Nanobody against a bacterial polymerase beta-type nucleotidyltransferase domain: what each replacement did at the interface

The target is a polymerase beta nucleotidyltransferase domain-containing protein from Bacteria, and the sequence used here may be only one domain of it. Proteins of this family transfer nucleotides onto their substrates.

Target sequence: MTKKINFEKKTIKKICEENDIKYLGLFGSYARNEANQKSDVDLLVSFIKSKGFFELVQIENKFSKAFNVKVDLVTKNALNVYLKPYVNKDLKTLYNVNTR

The binder is a nanobody of 116 residues. Both chains are numbered sequentially along the sequences shown, so the nanobody numbers do not follow an antibody numbering scheme.

Starting nanobody: QVQLVESGGGLVQPGGRLRLSCAASGFTFRYYDLQWYRQSPGTERELVAAIMADDNETDYGDSVKGRFTISRDNAKTTVYLEMNSLKPEDTATYYCSARHVGRTYWGRGTQVTVSS

The starting nanobody sat on a patch of the target that mixes greasy and charged surface. Phe53, Phe54, Val57 and Glu60 lie on a helix of the target, with Leu73 on a strand, Phe27 in a loop and Leu83 on another helix. The binder's Gln35 (CDR1), Ala50 and Met52 (both CDR2) packed against the target's Phe53, while its framework Leu47 covered Phe53, Phe54 and Val57. Asp59 in CDR2 hydrogen-bonded through its side chain to the backbone of Phe54. In CDR3, Arg99 made a salt bridge with Glu60 and hydrogen-bonded to the backbone of Leu73, His100 touched Leu83, and Val101 lay against Phe27 and Leu83.

All of this, the structures and the verdicts on binding alike, was computed and not measured at the bench. Whether any of these nanobodies really binds is unknown. Each variant below was compared with the baseline, meaning the best design up to that point.

The first variant carried A50L. Ala50 is a small CDR2 residue that rested against the target's Phe53. Computed binding went down, so the baseline stayed as it was. The model could not place Leu50 reliably, so there are no new contacts to read. A likely reason is size: leucine is much bulkier than alanine, and the space beside Phe53 may not have room for it.

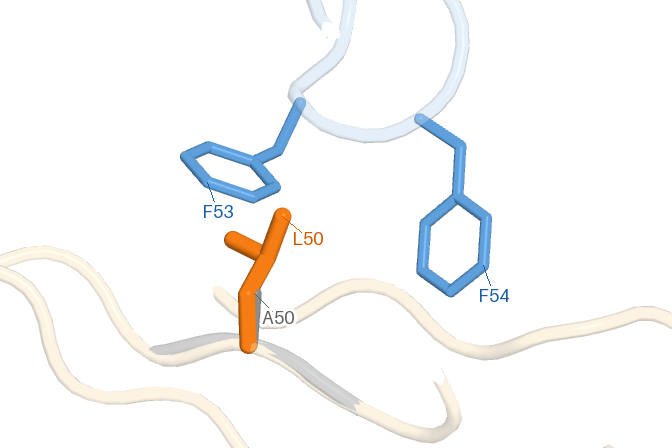
A50L laid onto the baseline's pose, with the old side chain in gray, the new one in orange and the target's Phe53 and Phe54 in blue. In every panel, a dashed line is a polar contact in that particular model; the text counts only contacts that most of the models share.

Next came T28I, in CDR1. Thr28 had no lasting contact with the target. The predicted effect was neutral, and the baseline was kept. Ile28 found no steady partner either. Elsewhere in the model, the binder's Arg99 formed a salt bridge with the target's Asp72, Val101 reached Val74, and the backbone of Gly102 hydrogen-bonded to Asp72. Those additions brought no computed gain, and the contacts do not explain why.

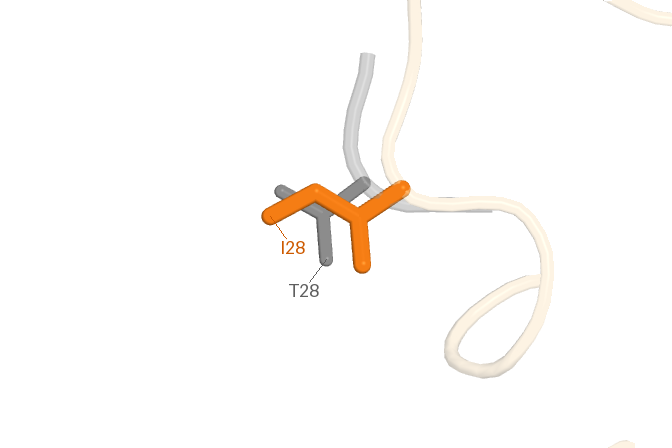
T28I, with no target residue close enough to be drawn.

The following variant joined two replacements, D59Y + R99H. Asp59 held the backbone of the target's Phe54 by a side-chain hydrogen bond and also packed on that residue. Arg99 paired with Glu60 and hydrogen-bonded to the backbone of Leu73. The pair was predicted to bind more weakly, and neither change was carried forward. Neither new side chain settled into a dependable position. Two polar anchors were altered at once, which may account for the loss, but this variant cannot say which one mattered more.

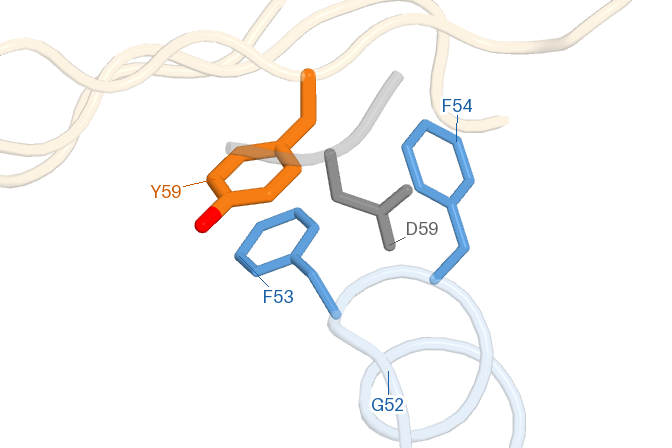
D59Y, with the target's Gly52, Phe53 and Phe54.

A50I returned to the small CDR2 residue beside Phe53, this time with a branched side chain. It was computed to be unfavorable, and Ala50 was retained. Ile50 had no trustworthy placement in the model. As with leucine, the added bulk is the likeliest culprit.

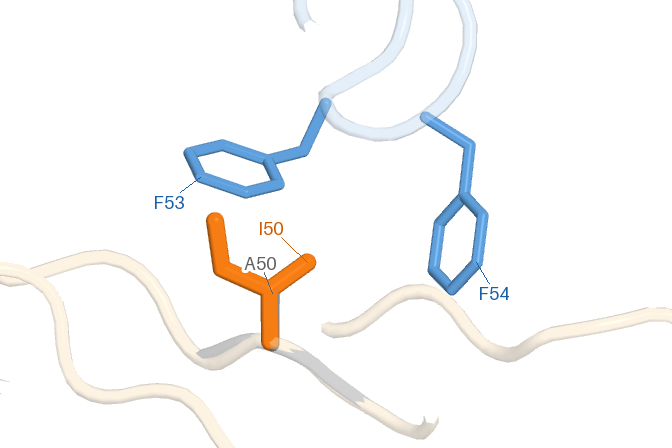
A50I laid onto the baseline's pose, with the target's Phe53 and Phe54.

D54Y changed another CDR2 position. Asp54 made only marginal contact with the target's Asn77. The variant was predicted to bind more tightly, and it became the new baseline. Tyr54 packed properly on Asn77, and the binder's Val101 now also touched Val74. The probable reason is that an uncharged side chain with a hydroxyl suits polar Asn77 better than a negatively charged one.

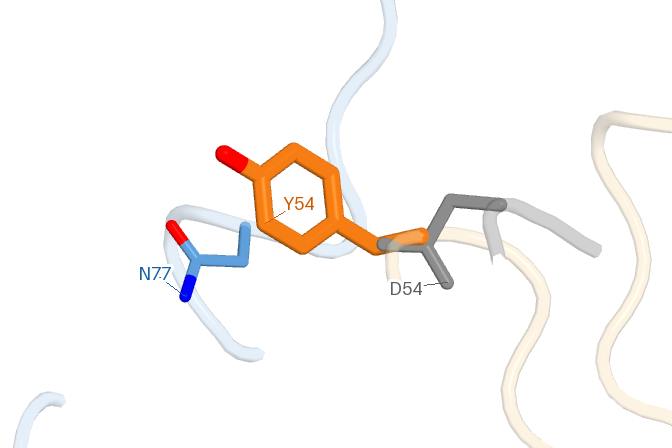
D54Y, with the target's Asn77.

R99L was tested on this new baseline, in which Arg99 of CDR3 formed salt bridges with both Glu60 and Asp72 of the target. Computed binding fell sharply, and arginine stayed. No settled position emerged for Leu99. The inference here is simple: leucine carries no charge, so it cannot pair with two acidic residues.

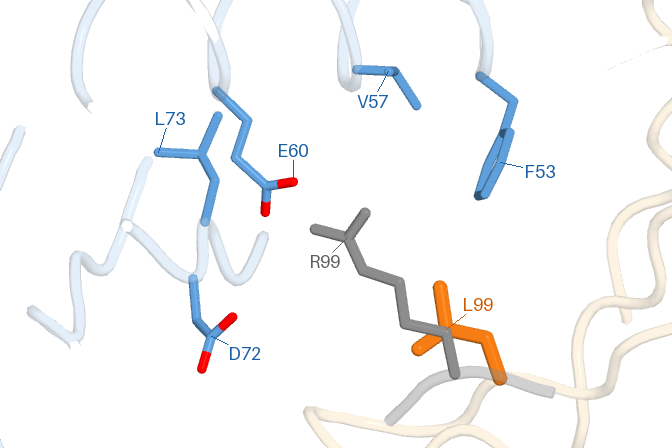
R99L, with the target's Phe53, Val57, Glu60, Asp72 and Leu73.

The next variant combined Y31G + V101I. Tyr31 of CDR1 packed on the target's Asn80, while Val101 of CDR3 was lodged among Phe27, Val74 and Leu83. Together they were expected to hurt binding, so the baseline did not move. Gly31 kept no steady contact. Ile101 held on to Val74 and Leu83 and picked up Ala78, but it no longer touched Phe27. Tyr54 also lost its packing on Asn77. Glycine has no side chain with which to cover Asn80, which may be part of the cost, but the two replacements cannot be separated.

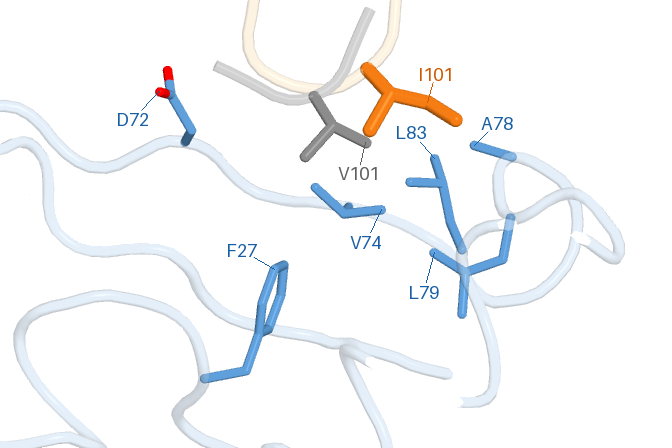
V101I, with the target's Phe27, Asp72, Val74, Ala78, Leu79 and Leu83.

Y31H + G102K was another pair. Tyr31 was again the residue packing on Asn80, and Gly102 of CDR3 gave a backbone hydrogen bond to Asp72. The predicted effect was negative, and both original residues remained. Neither His31 nor Lys102 could be positioned with confidence. One might expect a positively charged lysine to do well near Asp72, but nothing in the model showed that benefit. One possible reason is that lysine is far larger than glycine and may have crowded this spot, although the share of the loss due to each replacement is unknown.

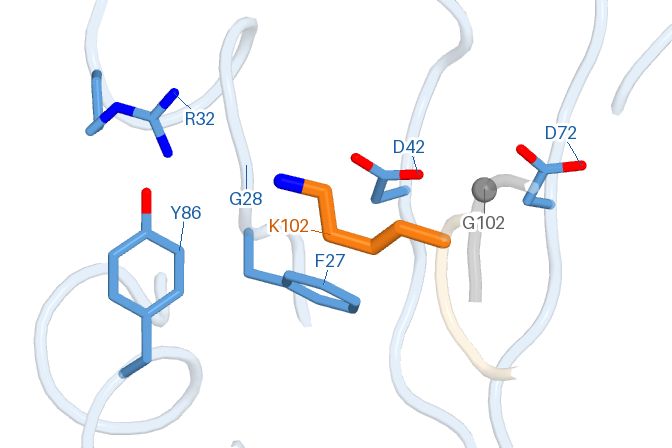
G102K, with the target's Phe27, Gly28, Arg32, Asp42, Asp72 and Tyr86.

A50I was then tried again, now in the background that contained Tyr54. Ala50 still packed on the target's Phe53. This time the replacement was computed to be strongly unfavorable, a larger drop than in the earlier background, and it was dropped. Ile50 again lacked a believable pose. The same inference about size fits, though the contacts do not show why the penalty grew.

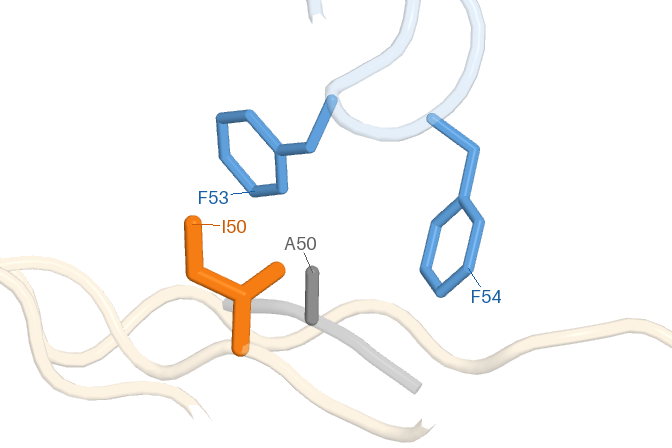
A50I in the later background, with the target's Phe53 and Phe54.

A50F + H100S followed. Ala50 had its usual place against Phe53, and His100 of CDR3 made only glancing contact with Ala78, Asn80 and Leu83 of the target. The variant was predicted to bind much more weakly, and the baseline held. Neither new residue was placed with any certainty. Phenylalanine is larger still than leucine or isoleucine, so crowding at position 50 is a reasonable suspicion. The contribution of H100S cannot be judged from this pair.

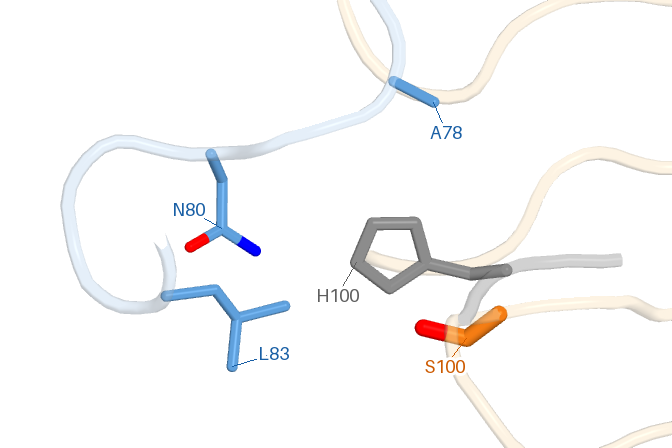
H100S, with the target's Ala78, Asn80 and Leu83.

M52F replaced a CDR2 methionine that packed on the target's Phe53. Computed binding went up, and the variant became the new baseline. Phe52 still covered Phe53 and also reached the target's Gly52 and Leu56. The likely explanation is that a large aromatic side chain covers more of this greasy surface than methionine did.

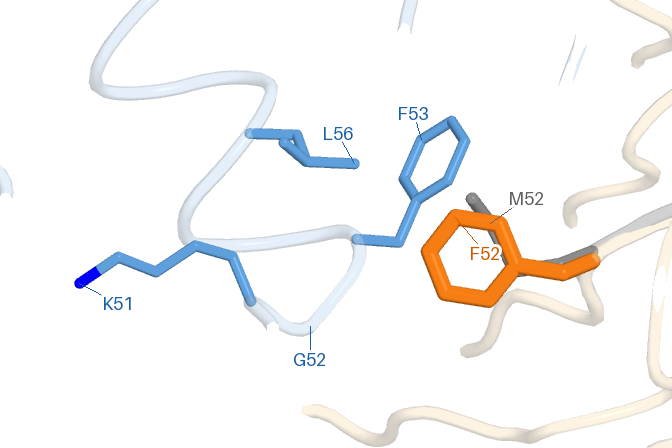
M52F, with the target's Lys51, Gly52, Phe53 and Leu56.

Y54F revisited position 54, where Tyr54 was packing on Asn77. The replacement removes only the hydroxyl group. It was expected to hurt, and tyrosine was kept. Phe54 still packed on the target's Asn77 and even gained Ala78, so the count of neighbors does not explain the loss. The missing hydroxyl might, since it leaves a purely nonpolar side chain next to a polar asparagine.

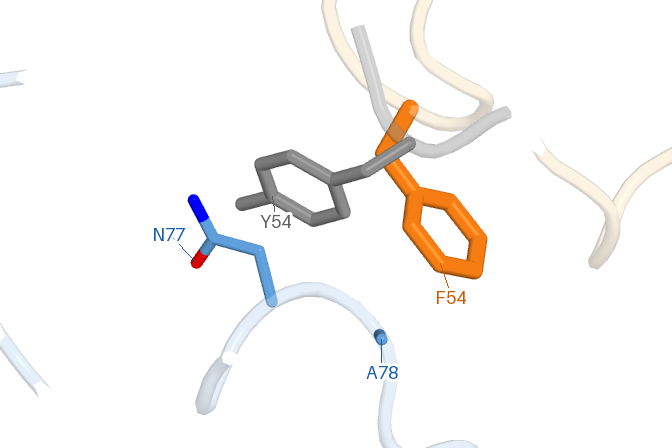
Y54F, with the target's Asn77 and Ala78.

D59F tested Asp59 on its own. In the current baseline, this side chain hydrogen-bonded to the backbone of both Phe53 and Phe54 of the target, and it packed on Gly52 and Phe54. The predicted effect was strongly negative, and aspartate stayed. Phe59 had no reliable position. Phenylalanine cannot form the hydrogen bonds that aspartate made, which is probably the main loss.

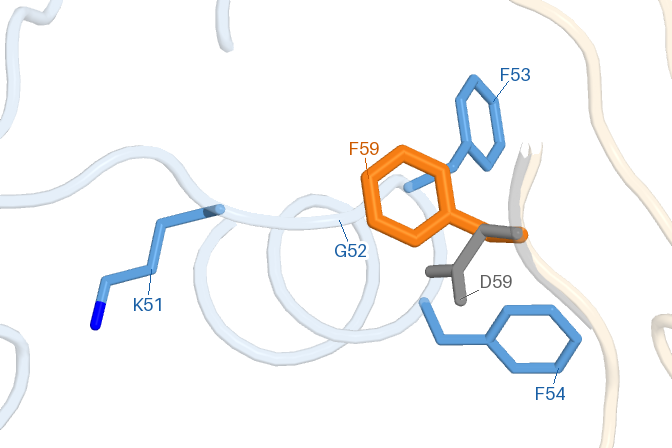
D59F laid onto the baseline's pose, with the target's Lys51, Gly52, Phe53 and Phe54.

Q35M altered a CDR1 residue that lay against Phe53. The variant was predicted to bind more weakly, leaving the baseline unchanged. Met35 still packed on the target's Phe53, and Arg99 gained a hydrogen bond to the backbone of Leu73, but the binder's Phe52 lost its contact with the target's Gly52. That lost contact may have contributed. Otherwise the contacts give no clear reason.

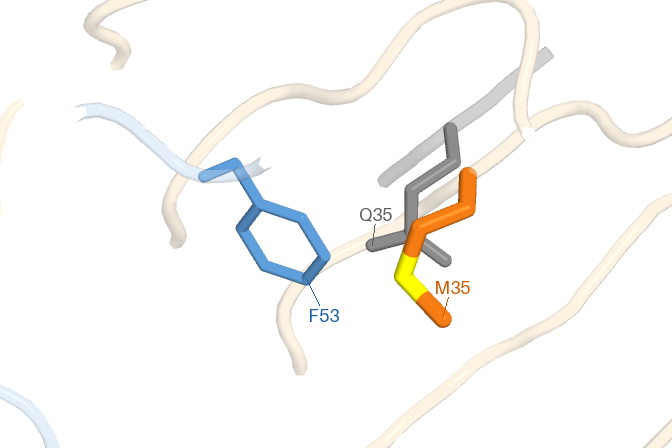
Q35M, with the target's Phe53.

Y54S put a much smaller side chain in place of Tyr54, the residue packing on Asn77. Computed binding stayed about level, so the baseline was not replaced. Ser54 still packed on Asn77, and the binder's His100 gained a hydrogen bond to the backbone of Ala78. Serine shares a hydroxyl with tyrosine, which fits the idea that polarity matters more than a ring at this position.

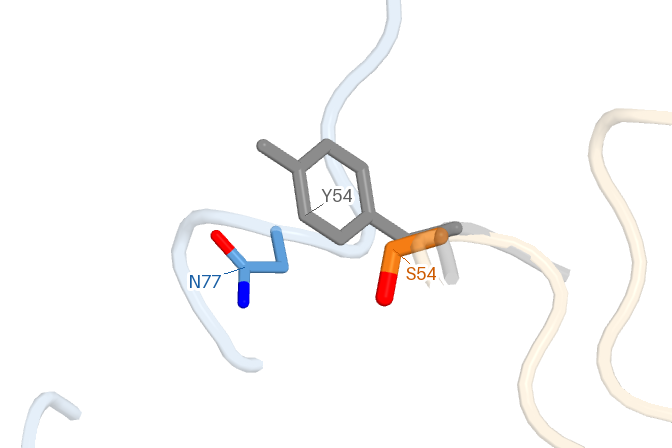
Y54S, with the target's Asn77.

Y31F + N56G paired a CDR1 change with a CDR2 change. Tyr31 packed on Asn80, and Asn56 had no lasting contact with the target. The pair was computed to be favorable and became the new baseline. Phe31 kept Asn80 and added Tyr82, Gly56 still touched nothing steadily, and His100 hydrogen-bonded to the backbone of Ala78. Contact between the aromatic rings of Phe31 and Tyr82 is a plausible source of the gain, but a contribution from N56G cannot be excluded.

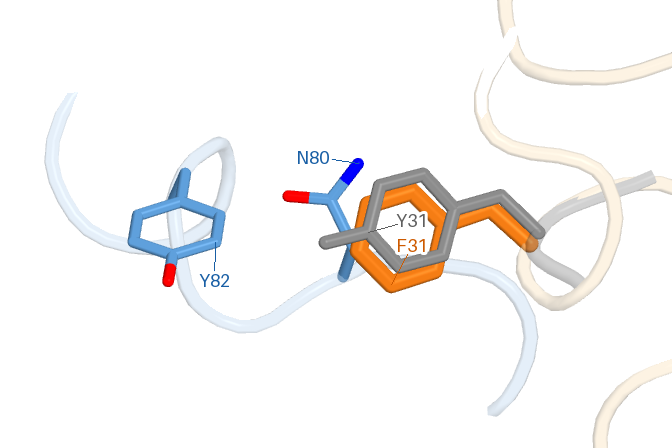
Y31F, with the target's Asn80 and Tyr82.

That variant was the best overall. It differs from the starting nanobody by Y31F, M52F, D54Y and N56G, and it is predicted to bind far more tightly than the start, with moderate confidence in the modelled interface.

Final nanobody: QVQLVESGGGLVQPGGRLRLSCAASGFTFRFYDLQWYRQSPGTERELVAAIFAYDGETDYGDSVKGRFTISRDNAKTTVYLEMNSLKPEDTATYYCSARHVGRTYWGRGTQVTVSS

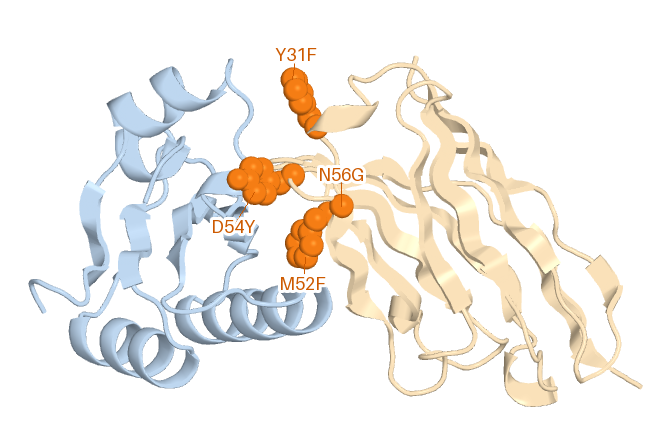
The whole final complex, with the target in pale blue, the binder in pale orange, and the side chains that differ from the start as orange spheres.

Taken together, the predictions favor a binder that covers the target's Phe53 closely while holding its polar neighbors. Position 50 calls for a small residue: leucine and isoleucine were each predicted to weaken binding, and phenylalanine fared badly in a pair. Position 52, by contrast, rewarded a large aromatic side chain that spreads over Phe53, Leu56 and the target's Gly52. Gln35 is best left alone, since methionine was unfavorable there.

Two polar anchors look most worth protecting. Asp59 holds the backbone of Phe53 and Phe54, and phenylalanine in its place carried a large predicted penalty. Arg99 pairs with Glu60 and Asp72, and losing its charge to leucine was just as costly. The double variant that changed both residues also lost, though it cannot divide the blame.

Around the edge, position 54 favors a side chain with a hydroxyl beside Asn77: tyrosine and serine came out about level, while aspartate and phenylalanine were both predicted to be worse than tyrosine. At position 31, an aromatic residue against Asn80 and Tyr82 seems to suit the site, but every test there came with a second change, so that lesson is tentative. The same doubt covers keeping Val101 against Phe27, Val74 and Leu83, and keeping Gly102, whose backbone bonds to Asp72. The things to avoid are bulk at position 50, loss of the charge at position 99 and loss of the hydrogen-bonding side chain at position 59.